Substitutions in an antibody Fv modelled against a Marinoscillum HPt domain-containing protein

The starting design is an antibody Fv, a paired heavy and light variable domain, that cannot be placed with confidence on its target, an HPt domain-containing protein from Marinoscillum. All structures and effects reported here come from computation, and none from measurement.

Target: MANTGENFRTDIDRDYFKGILNAFVREMPEKLRFLALASRHGDFAEVGFIAHHIAARCEVIAANEISATARQLEVEANSHSSNVSHSVRSLVNDMQKFMQQMGYDMADQSHS

Starting design: VH: EVQLQQSGTVLARPGASVKMSCEASGYDFTKYNIHWVKQRPGQGLEWIGAINPKSGETSYIQKFKGKAKLTAVTSTTSVYMELSSLTNEDSAVYYCTLMRFPRAYNYWGQGTLVTVSA VL: EIVLTQSPVTLSVTPGDSVSLSCRASRDIENVLHWFQQTSHESPRLLIKYASQLVSGIPSRFSGSGSGTDFTLSINSVETEDFGMYFCQQLYEHLITFGGGTKLEIK

The predicted pose of the binder on its target:
Amino acid sequence: MANTGENFRTDIDRDYFKGILNAFVREMPEKLRFLALASRHGDFAEVGFIAHHIAARCEVIAANEISATARQLEVEANSHSSNVSHSVRSLVNDMQKFMQQMGYDMADQSHS
Amino acid sequence: EVQLQQSGTVLARPGASVKMSCEASGYDFTKYNIHWVKQRPGQGLEWIGAINPKSGETSYIQKFKGKAKLTAVTSTTSVYMELSSLTNEDSAVYYCTLMRFPRAYNYWGQGTLVTVSA
Amino acid sequence: EIVLTQSPVTLSVTPGDSVSLSCRASRDIENVLHWFQQTSHESPRLLIKYASQLVSGIPSRFSGSGSGTDFTLSINSVETEDFGMYFCQQLYEHLITFGGGTKLEIK
């Protein structure tokens, strides 16, 4: 794309944000897999730890609804709630849907 | 530093029950599960089960359901395993271990030798 | 329950040899397999986590590979301290299982 002076900062900001989103989509599947493993083993400390980091990563990209879900899971895990297993499955499902839509949105941006 | 100190050698007769201990130190006892593993002399490792020391919830592999019973006492930061209806097949070293998932690091007790003989 | 089959049962080698130990799972366990070493009368020591990740403090002559059902632990140039038992462990399901072990012994 030919660079105009007016759009130079916008193009850099757009590329920077694309880099953050790409890292999020690349890294999140392993976090979700480990979250599910920790939950299956009843390791509530690890569920809480992973949920904490998922929430923080969601906040970086302003995915506030999923971040709130992850923060709630962190609370449930720290209290060893019987709801943890269900909440883990729910978070994993919601995040997978979010990442599919975000991956589509990123591919769609390549046409615009 | 994390330590798991296990109780001493047990000599028992067939049909008896034994109870062994694993005292944890160097970390927040209620935060992580304690796992138990059996090893007969010169043989492989068998996972027995695990206990959540905060809730008291347990899990066991099928072979050890009804054979092993895990309990935890927060005030002494200790986990106990009771083996019932002992046979010579129960003669083994029994380890307690702290396993974390998914960023595993493992701490093992020194083992408790159980010998079952008539 | 997931069965782990280790082979060979015994492997006799001379120090300096390079060896490979096999672990096969009865079903797909992704990469959720750990390798342990147990040398004479000590508690087991974690060597490799998640099939291929070397644990901090473990010598680089150890490596792991595989995913799904077939896994390999490799030791490049065996040293005298390496003789002992080697076990694979799966954590894919909450019911943890170990392989039967491979004994690495001096020829």
């Amino acid at each position: 794309m030919a660079n105009t002076g007016e759009n130079f900062r916008t193009d850099i900001d757009r590329d920077y944000f694309k880099g953050i989103l790409n890292a999020f989509v690349r890294e999140m599947p392993e976090k979700l897999r480990f979250l599910a493993l920790a939950s299956r083993h009843g390791d509530f400390a690890e569920v809480g730890f992973i949920a904490h980091h998922i929430a923080a990563r969601c906040e970086v990209i302003a995915a506030n609804e999923i971040s709130a879900t992850a923060r709630q899971l962190e609370v449930e895990a720290n209290s060893h709630s019987s709801n943890v297993s269900h909440s883990v499955r729910s978070l994993v499902n919601d995040m997978q849907k979010f990442m599919q839509q975000m991956g589509y949105d990123m591919a769609d941006q390549s046409h615009s | 530093e994390v330590q798991l100190q296990q109780s001493g050698t047990v000599l028992a007769r067939p049909g008896a029950s034994v109870k062994m201990s694993c005292e944890a130190s160097g970390y927040d006892f209620t935060k992580y599960n304690i796992h138990w593993v059996k090893q007969r002399p010169g043989q492989g490792l068998e996972w027995i089960g695990a206990i959540n020391p905060k809730s008291g919830e347990t899990s066991y592999i099928q072979k050890f359901k009804g054979k092993a019973k895990l309990t935890a006492v927060t005030s002494t930061t200790s986990v106990y395993m009771e083996l019932s209806s002992l046979t010579n097949e129960d003669s083994a070293v029994y380890y307690c271990t702290l396993m974390r998932f998914p960023r595993a690091y493992n701490y093992w007790g020194q083992g408790t030798l159980v010998t079952v003989s008539a | 329950e997931i069965v782990l089959t280790q082979s060979p049962v015994t492997l006799s080698v001379t120090p300096g040899d390079s060896v490979s130990l096999s672990c096969r799972a009865s079903r797909d366990i992704e990469n959720v397999l750990h390798w342990f070493q147990q040398t004479s009368h000590e508690s087991p020591r974690l060597l490799i986590k998640y099939a291929s990740q070397l644990v901090s403090g473990i010598p680089s002559r150890f490596s792991g590979s595989g995913s799904g059902t077939d896994f390999t632990l490799s030791i490049n140039s065996v040293e005298t301290e390496d003789f002992g038992m080697y076990f694979c462990q799966q954590l894919y399901e909450h019911l943890i299982t170990f392989g039967g072990g491979t004994k690495l012994e001096i020829k």

Residues are numbered sequentially along each chain, not by an antibody convention. Each design is made from the baseline, the best design so far, and compared with it.

The first design combines heavy Phe101→Gly in CDR-H3 with light Val32→Thr in CDR-L1 and Leu91→Asp in CDR-L3. With the baseline unplaced, the original residues have no assignable contacts. Introducing these substitutions is predicted to lower binding. All three remove hydrophobic surface, but the variant also lacks a reliable pose, so no structural cause can be given.

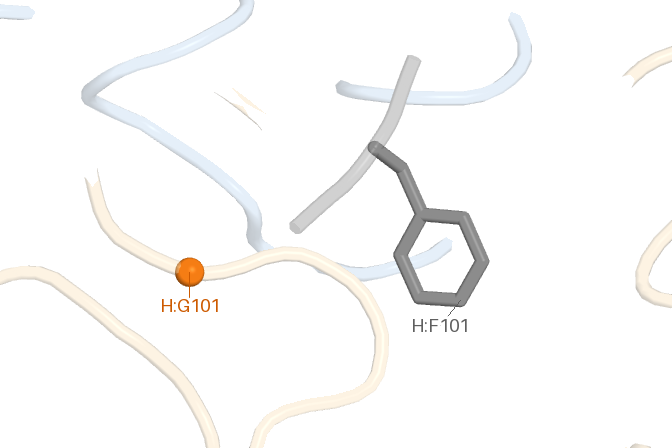
Heavy Phe101→Gly, with the old binder laid onto the new pose and no target residue near enough to draw; in all close-ups old side chains are gray, new ones orange and target residues blue. Each close-up shows one of several predicted models, with close polar atoms joined by dashes; only those that persist from model to model count as bonds in the text.

The next design carries heavy Pro102→Glu in CDR-H3 with light Val32→Arg and, in CDR-L2, Tyr50→Trp, again at positions without known partners. Modelled binding suffers. The added charges and larger ring yield no dependable placement.

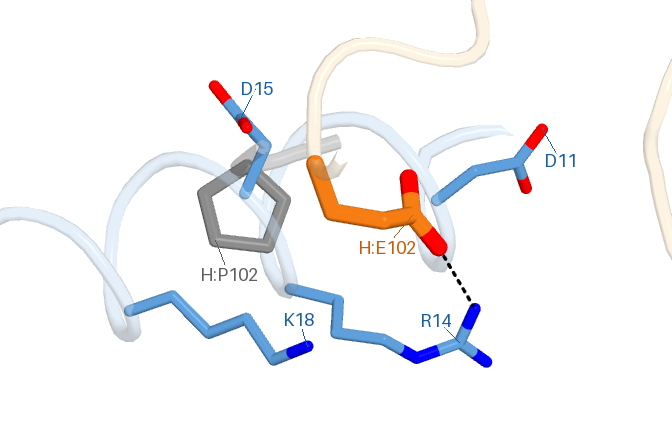
Heavy Pro102→Glu, with the old binder laid onto the new pose, near target Asp11, Arg14, Asp15 and Lys18.

Light Ile96→Leu alone changes the branching of a CDR-L3 side chain whose contacts are likewise unknown. Scoring it suggests poorer binding. The complex stays uncertain, leaving the decline unexplained.

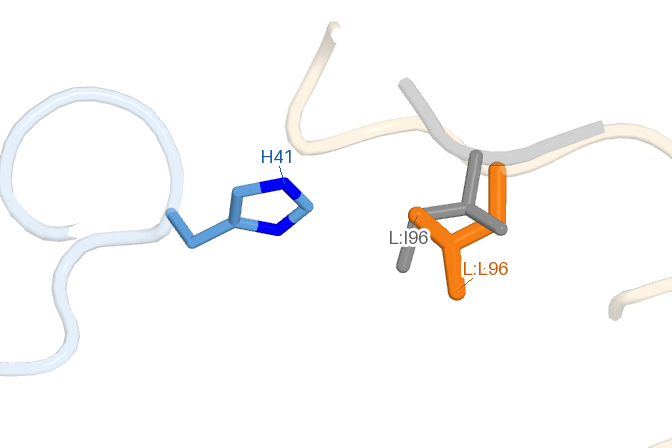
Light Ile96→Leu beside target His41.

Heavy Phe101→Trp is then combined with light Tyr50→Asp and Tyr92→Arg, replacing aromatic residues in CDR-H3, CDR-L2 and CDR-L3 that have no established contacts. Predicted affinity goes down, and no trustworthy interface emerges.

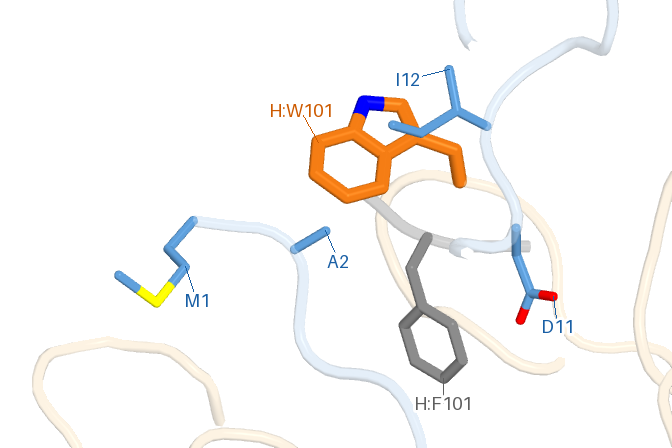
Heavy Phe101→Trp, with the old binder laid onto the new pose, near target Met1, Ala2, Asp11 and Ile12.

Heavy Lys31→Tyr, Lys54→Leu and Pro102→Met alter each heavy-chain CDR, at positions with no defined partners. Introducing them is expected to weaken binding. Trading positive charges for greasier side chains does not settle the pose.

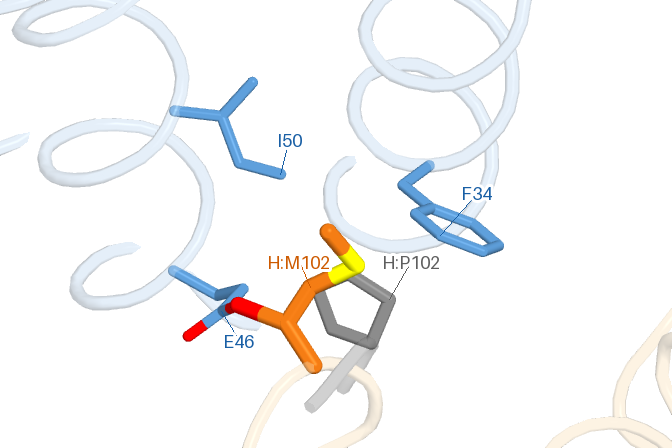
Heavy Pro102→Met with target Phe34, Glu46 and Ile50.

Heavy Asn33→Ser in CDR-H1 and Lys54→Arg in CDR-H2 are tried with light Val32→Pro, still without contacts to go on. Computed binding suffers, and the placement is too uncertain to show why. The starting design remains the baseline.

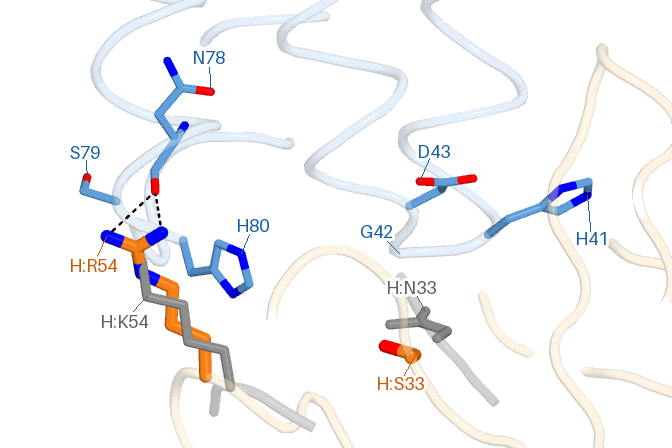
Heavy Lys54→Arg and Asn33→Ser with target His41, Gly42, Asp43, Asn78, Ser79 and His80.

Another design joins heavy Tyr32→His in CDR-H1 to light Leu91→Trp and His94→Arg in CDR-L3, none of the old residues having a known partner. Scoring this set suggests better binding, and it becomes the baseline. A confident pose now appears. Light Trp91 lies against target His41 and hydrogen-bonds to it through its own backbone, while light Arg94 rests against the same histidine and bonds to its backbone. Heavy His32 makes no lasting contact. The broad indole and long arginine plausibly anchor CDR-L3 at this helical residue, although no substitution can be credited separately.

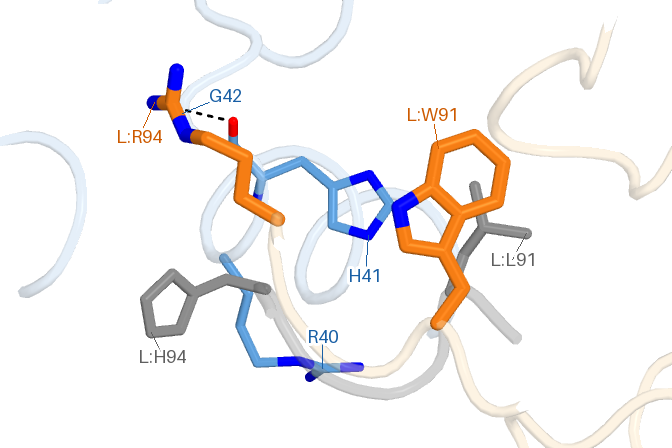
Light Leu91→Trp and His94→Arg with target Arg40, His41 and Gly42.

Light Glu30→Asp, Tyr50→Arg and Tyr92→Phe come next. In the baseline, Glu30 of CDR-L1 forms a salt bridge with target Arg40, Tyr50 covers target Phe34 and Leu37, and Tyr92 leans on Arg40 while hydrogen-bonding to it through the main chain. Predicted affinity falls sharply, and the pose becomes unreliable. The shorter acid may not reach its partner, and arginine probably suits the hydrophobic patch poorly.

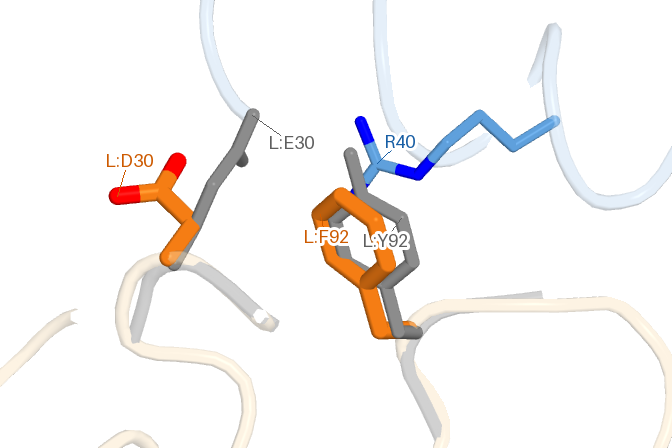
Light Tyr92→Phe and Glu30→Asp, laid onto the earlier design's pose, with target Arg40.

Heavy Phe101→Arg and Pro102→Ala are paired with light Tyr92→Ile. Phe101 touches target Leu37, Ala38 and Glu46, Pro102 touches target Phe34 and Glu46, and Tyr92 sits at target Arg40. Introducing the three is predicted to lower binding greatly, and the Fv loses its defined position. A charge beside nonpolar residues or a looser CDR-H3 could be responsible, but the effects are not separable.

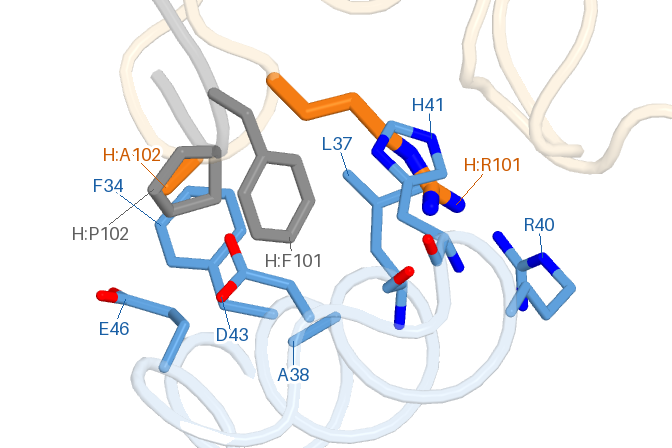
Heavy Phe101→Arg and Pro102→Ala, laid onto the earlier design's pose, with target Phe34, Leu37, Ala38, Arg40, His41, Asp43 and Glu46.

Heavy Pro102→Lys accompanies light Glu93→Pro and Arg94→Gly. The proline meets target Phe34 and Glu46, while both light residues hydrogen-bond to target His41, Glu93 through its backbone. Modelled binding suffers badly, with no credible pose remaining. Proline has no amide hydrogen and restricts the backbone, and glycine has no side chain, so CDR-L3 may lose its hold on His41.

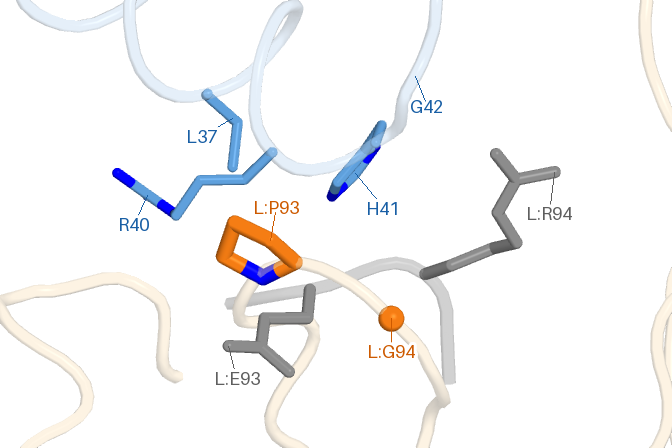
Light Glu93→Pro and Arg94→Gly, laid onto the earlier design's pose, with target Leu37, Arg40, His41 and Gly42.

Heavy Pro102→Leu, light Tyr92→His and light Arg94→Gly change the residues facing target Phe34 and Glu46, Arg40, and His41, respectively. Scoring them suggests much poorer binding, and the placement is again uncertain. Every design that replaces heavy Pro102 has fared worse, whatever the new side chain, which would fit a role for the ring in shaping CDR-H3. Other substitutions always accompany it, however.

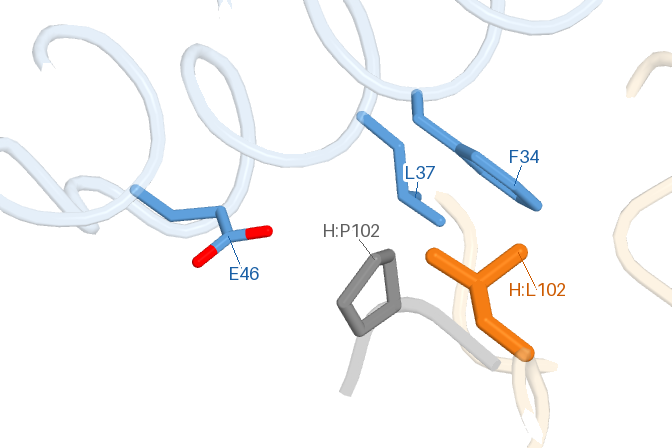
Heavy Pro102→Leu, laid onto the earlier design's pose, with target Phe34, Leu37 and Glu46.

Light Tyr50→Met, Trp91→Arg and Tyr92→Glu replace the aromatic residues lying against target Phe34 and Leu37, His41, and Arg40, respectively. Predicted affinity drops steeply, and no firm pose is found. Exchanging broad rings for flexible, mostly charged side chains probably costs close packing, for which an acid near Arg40 does not compensate.

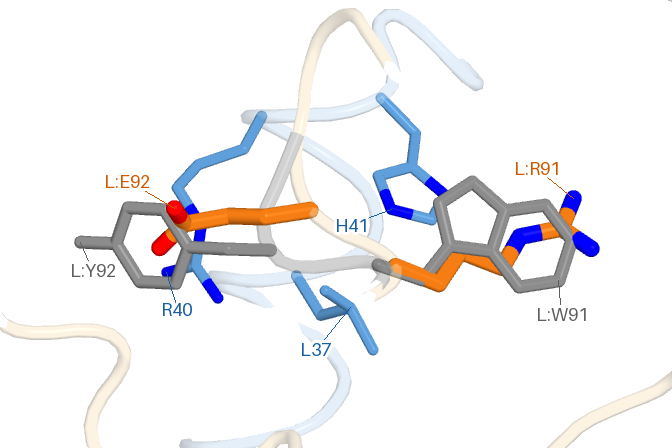
Light Trp91→Arg and Tyr92→Glu, laid onto the earlier design's pose, with target Leu37, Arg40 and His41.

Heavy Met99→Phe and Phe101→Ile in CDR-H3 are combined with light Asn31→Asp in CDR-L1. Of the old residues, only Phe101 consistently touches the target, at Leu37, Ala38 and Glu46. Introducing these substitutions is predicted to raise binding greatly, and the design becomes the baseline. Light Asp31 forms a salt bridge with target Arg33, whereas heavy Phe99 and Ile101 make no persistent contact. Elsewhere, heavy Asn33 gains a hydrogen bond to the backbone of target Gly42, and light Tyr92 stops leaning on target Arg40. The new charge pair is an appealing explanation, but a reshaped CDR-H3 may also help seat the Fv.

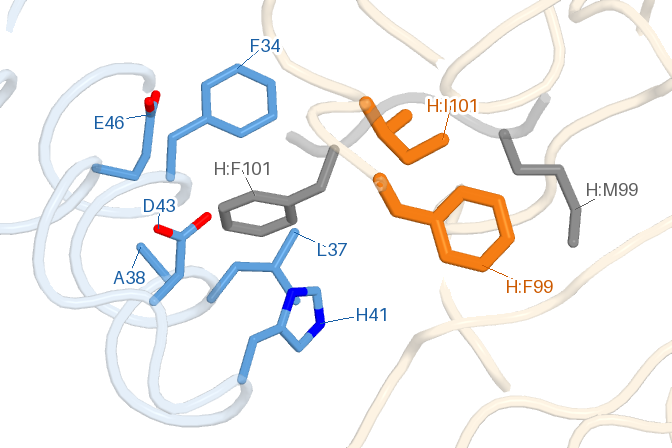
Heavy Phe101→Ile and Met99→Phe with target Phe34, Leu37, Ala38, His41, Asp43 and Glu46.

Heavy Asn33→Asp is tried with light Val32→Leu and Tyr50→Leu. Asn33 bonds to the backbone of target Gly42, Val32 touches target Leu37, and Tyr50 touches target Phe34. Computed binding suffers. Both leucines keep those hydrophobic partners, but Asp33 loses the bond, perhaps because a carboxylate cannot donate hydrogen as an amide does. Heavy Asn52 also loses a hydrogen bond to target His80, and heavy Pro102 shifts from target Glu46 to Phe34. A new salt bridge between heavy Arg100 and target Asp43 is apparently not enough to offset the changes, and the baseline stands.

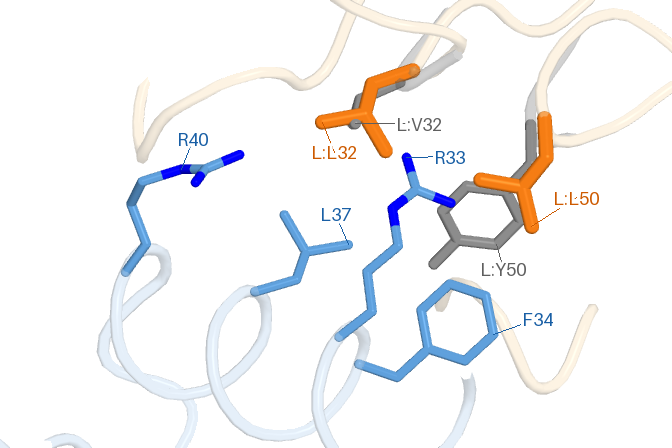
Light Val32→Leu and Tyr50→Leu with target Arg33, Phe34, Leu37 and Arg40.

Light Tyr92→Ile is then made alone, at a residue whose only remaining contact is a main-chain hydrogen bond to target Arg40. Scoring it suggests better binding, and it is carried forward. The bond persists, and neighbouring light Trp91 gains a further hydrogen bond to target His41. The tyrosine ring appears dispensable here, and a smaller, branched side chain may let CDR-L3 settle more favorably. The same substitution appeared earlier in a much poorer design, which shows how a combination or a different baseline can hide a useful change.

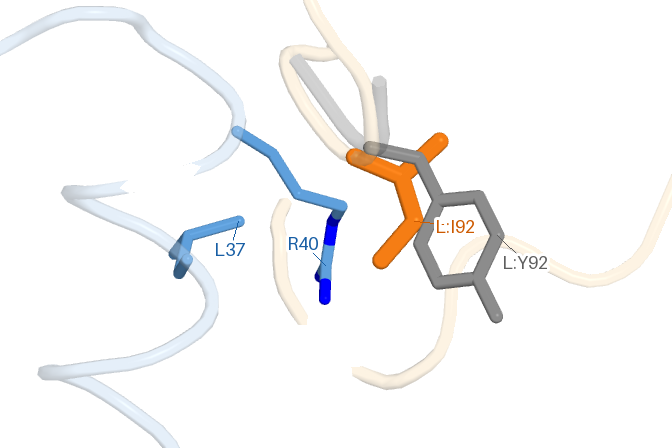
Light Tyr92→Ile with target Leu37 and Arg40.

This last design is the best overall, with a confidently modelled interface and far better predicted binding than the start. It carries heavy Tyr32→His, Met99→Phe and Phe101→Ile, and light Asn31→Asp, Leu91→Trp, Tyr92→Ile and His94→Arg.

Final design: VH: EVQLQQSGTVLARPGASVKMSCEASGYDFTKHNIHWVKQRPGQGLEWIGAINPKSGETSYIQKFKGKAKLTAVTSTTSVYMELSSLTNEDSAVYYCTLFRIPRAYNYWGQGTLVTVSA VL: EIVLTQSPVTLSVTPGDSVSLSCRASRDIEDVLHWFQQTSHESPRLLIKYASQLVSGIPSRFSGSGSGTDFTLSINSVETEDFGMYFCQQWIERLITFGGGTKLEIK

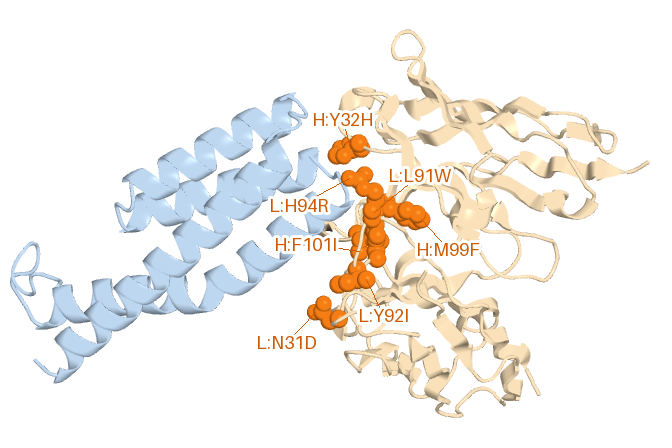
The whole final complex, with the target pale blue, the binder pale orange and side chains that differ from the start as orange spheres.

The predictions favor a binder whose light chain follows the helical surface from target Arg33 to His41. Acids at light 30 and 31 pair with Arg33, while light Val32 and Tyr50 offer hydrophobic surface to Leu37 and Phe34. In CDR-L3, a large aromatic at light 91 engages His41, isoleucine is preferred to tyrosine at 92, and Glu93 pairs with Arg40, with the backbone of all three supplying hydrogen bonds. Light Arg94 helps form the first confident interface, though it is not among the final contacts.

On the heavy chain, the models favor neutral amides at 33 and 52 for target loop residues Gly42 and His80, and a long, basic Lys54 that lies against His80 and bonds to the backbone of target Asn78. Heavy Pro102 rests against target Glu46, and heavy Arg103 forms a salt bridge with that acid while contacting target Phe49. The changes to avoid, each seen only in combination, are charged residues at light 50 or 91, proline at light 93, glycine at light 94, an acid at heavy 33 and replacement of heavy Pro102.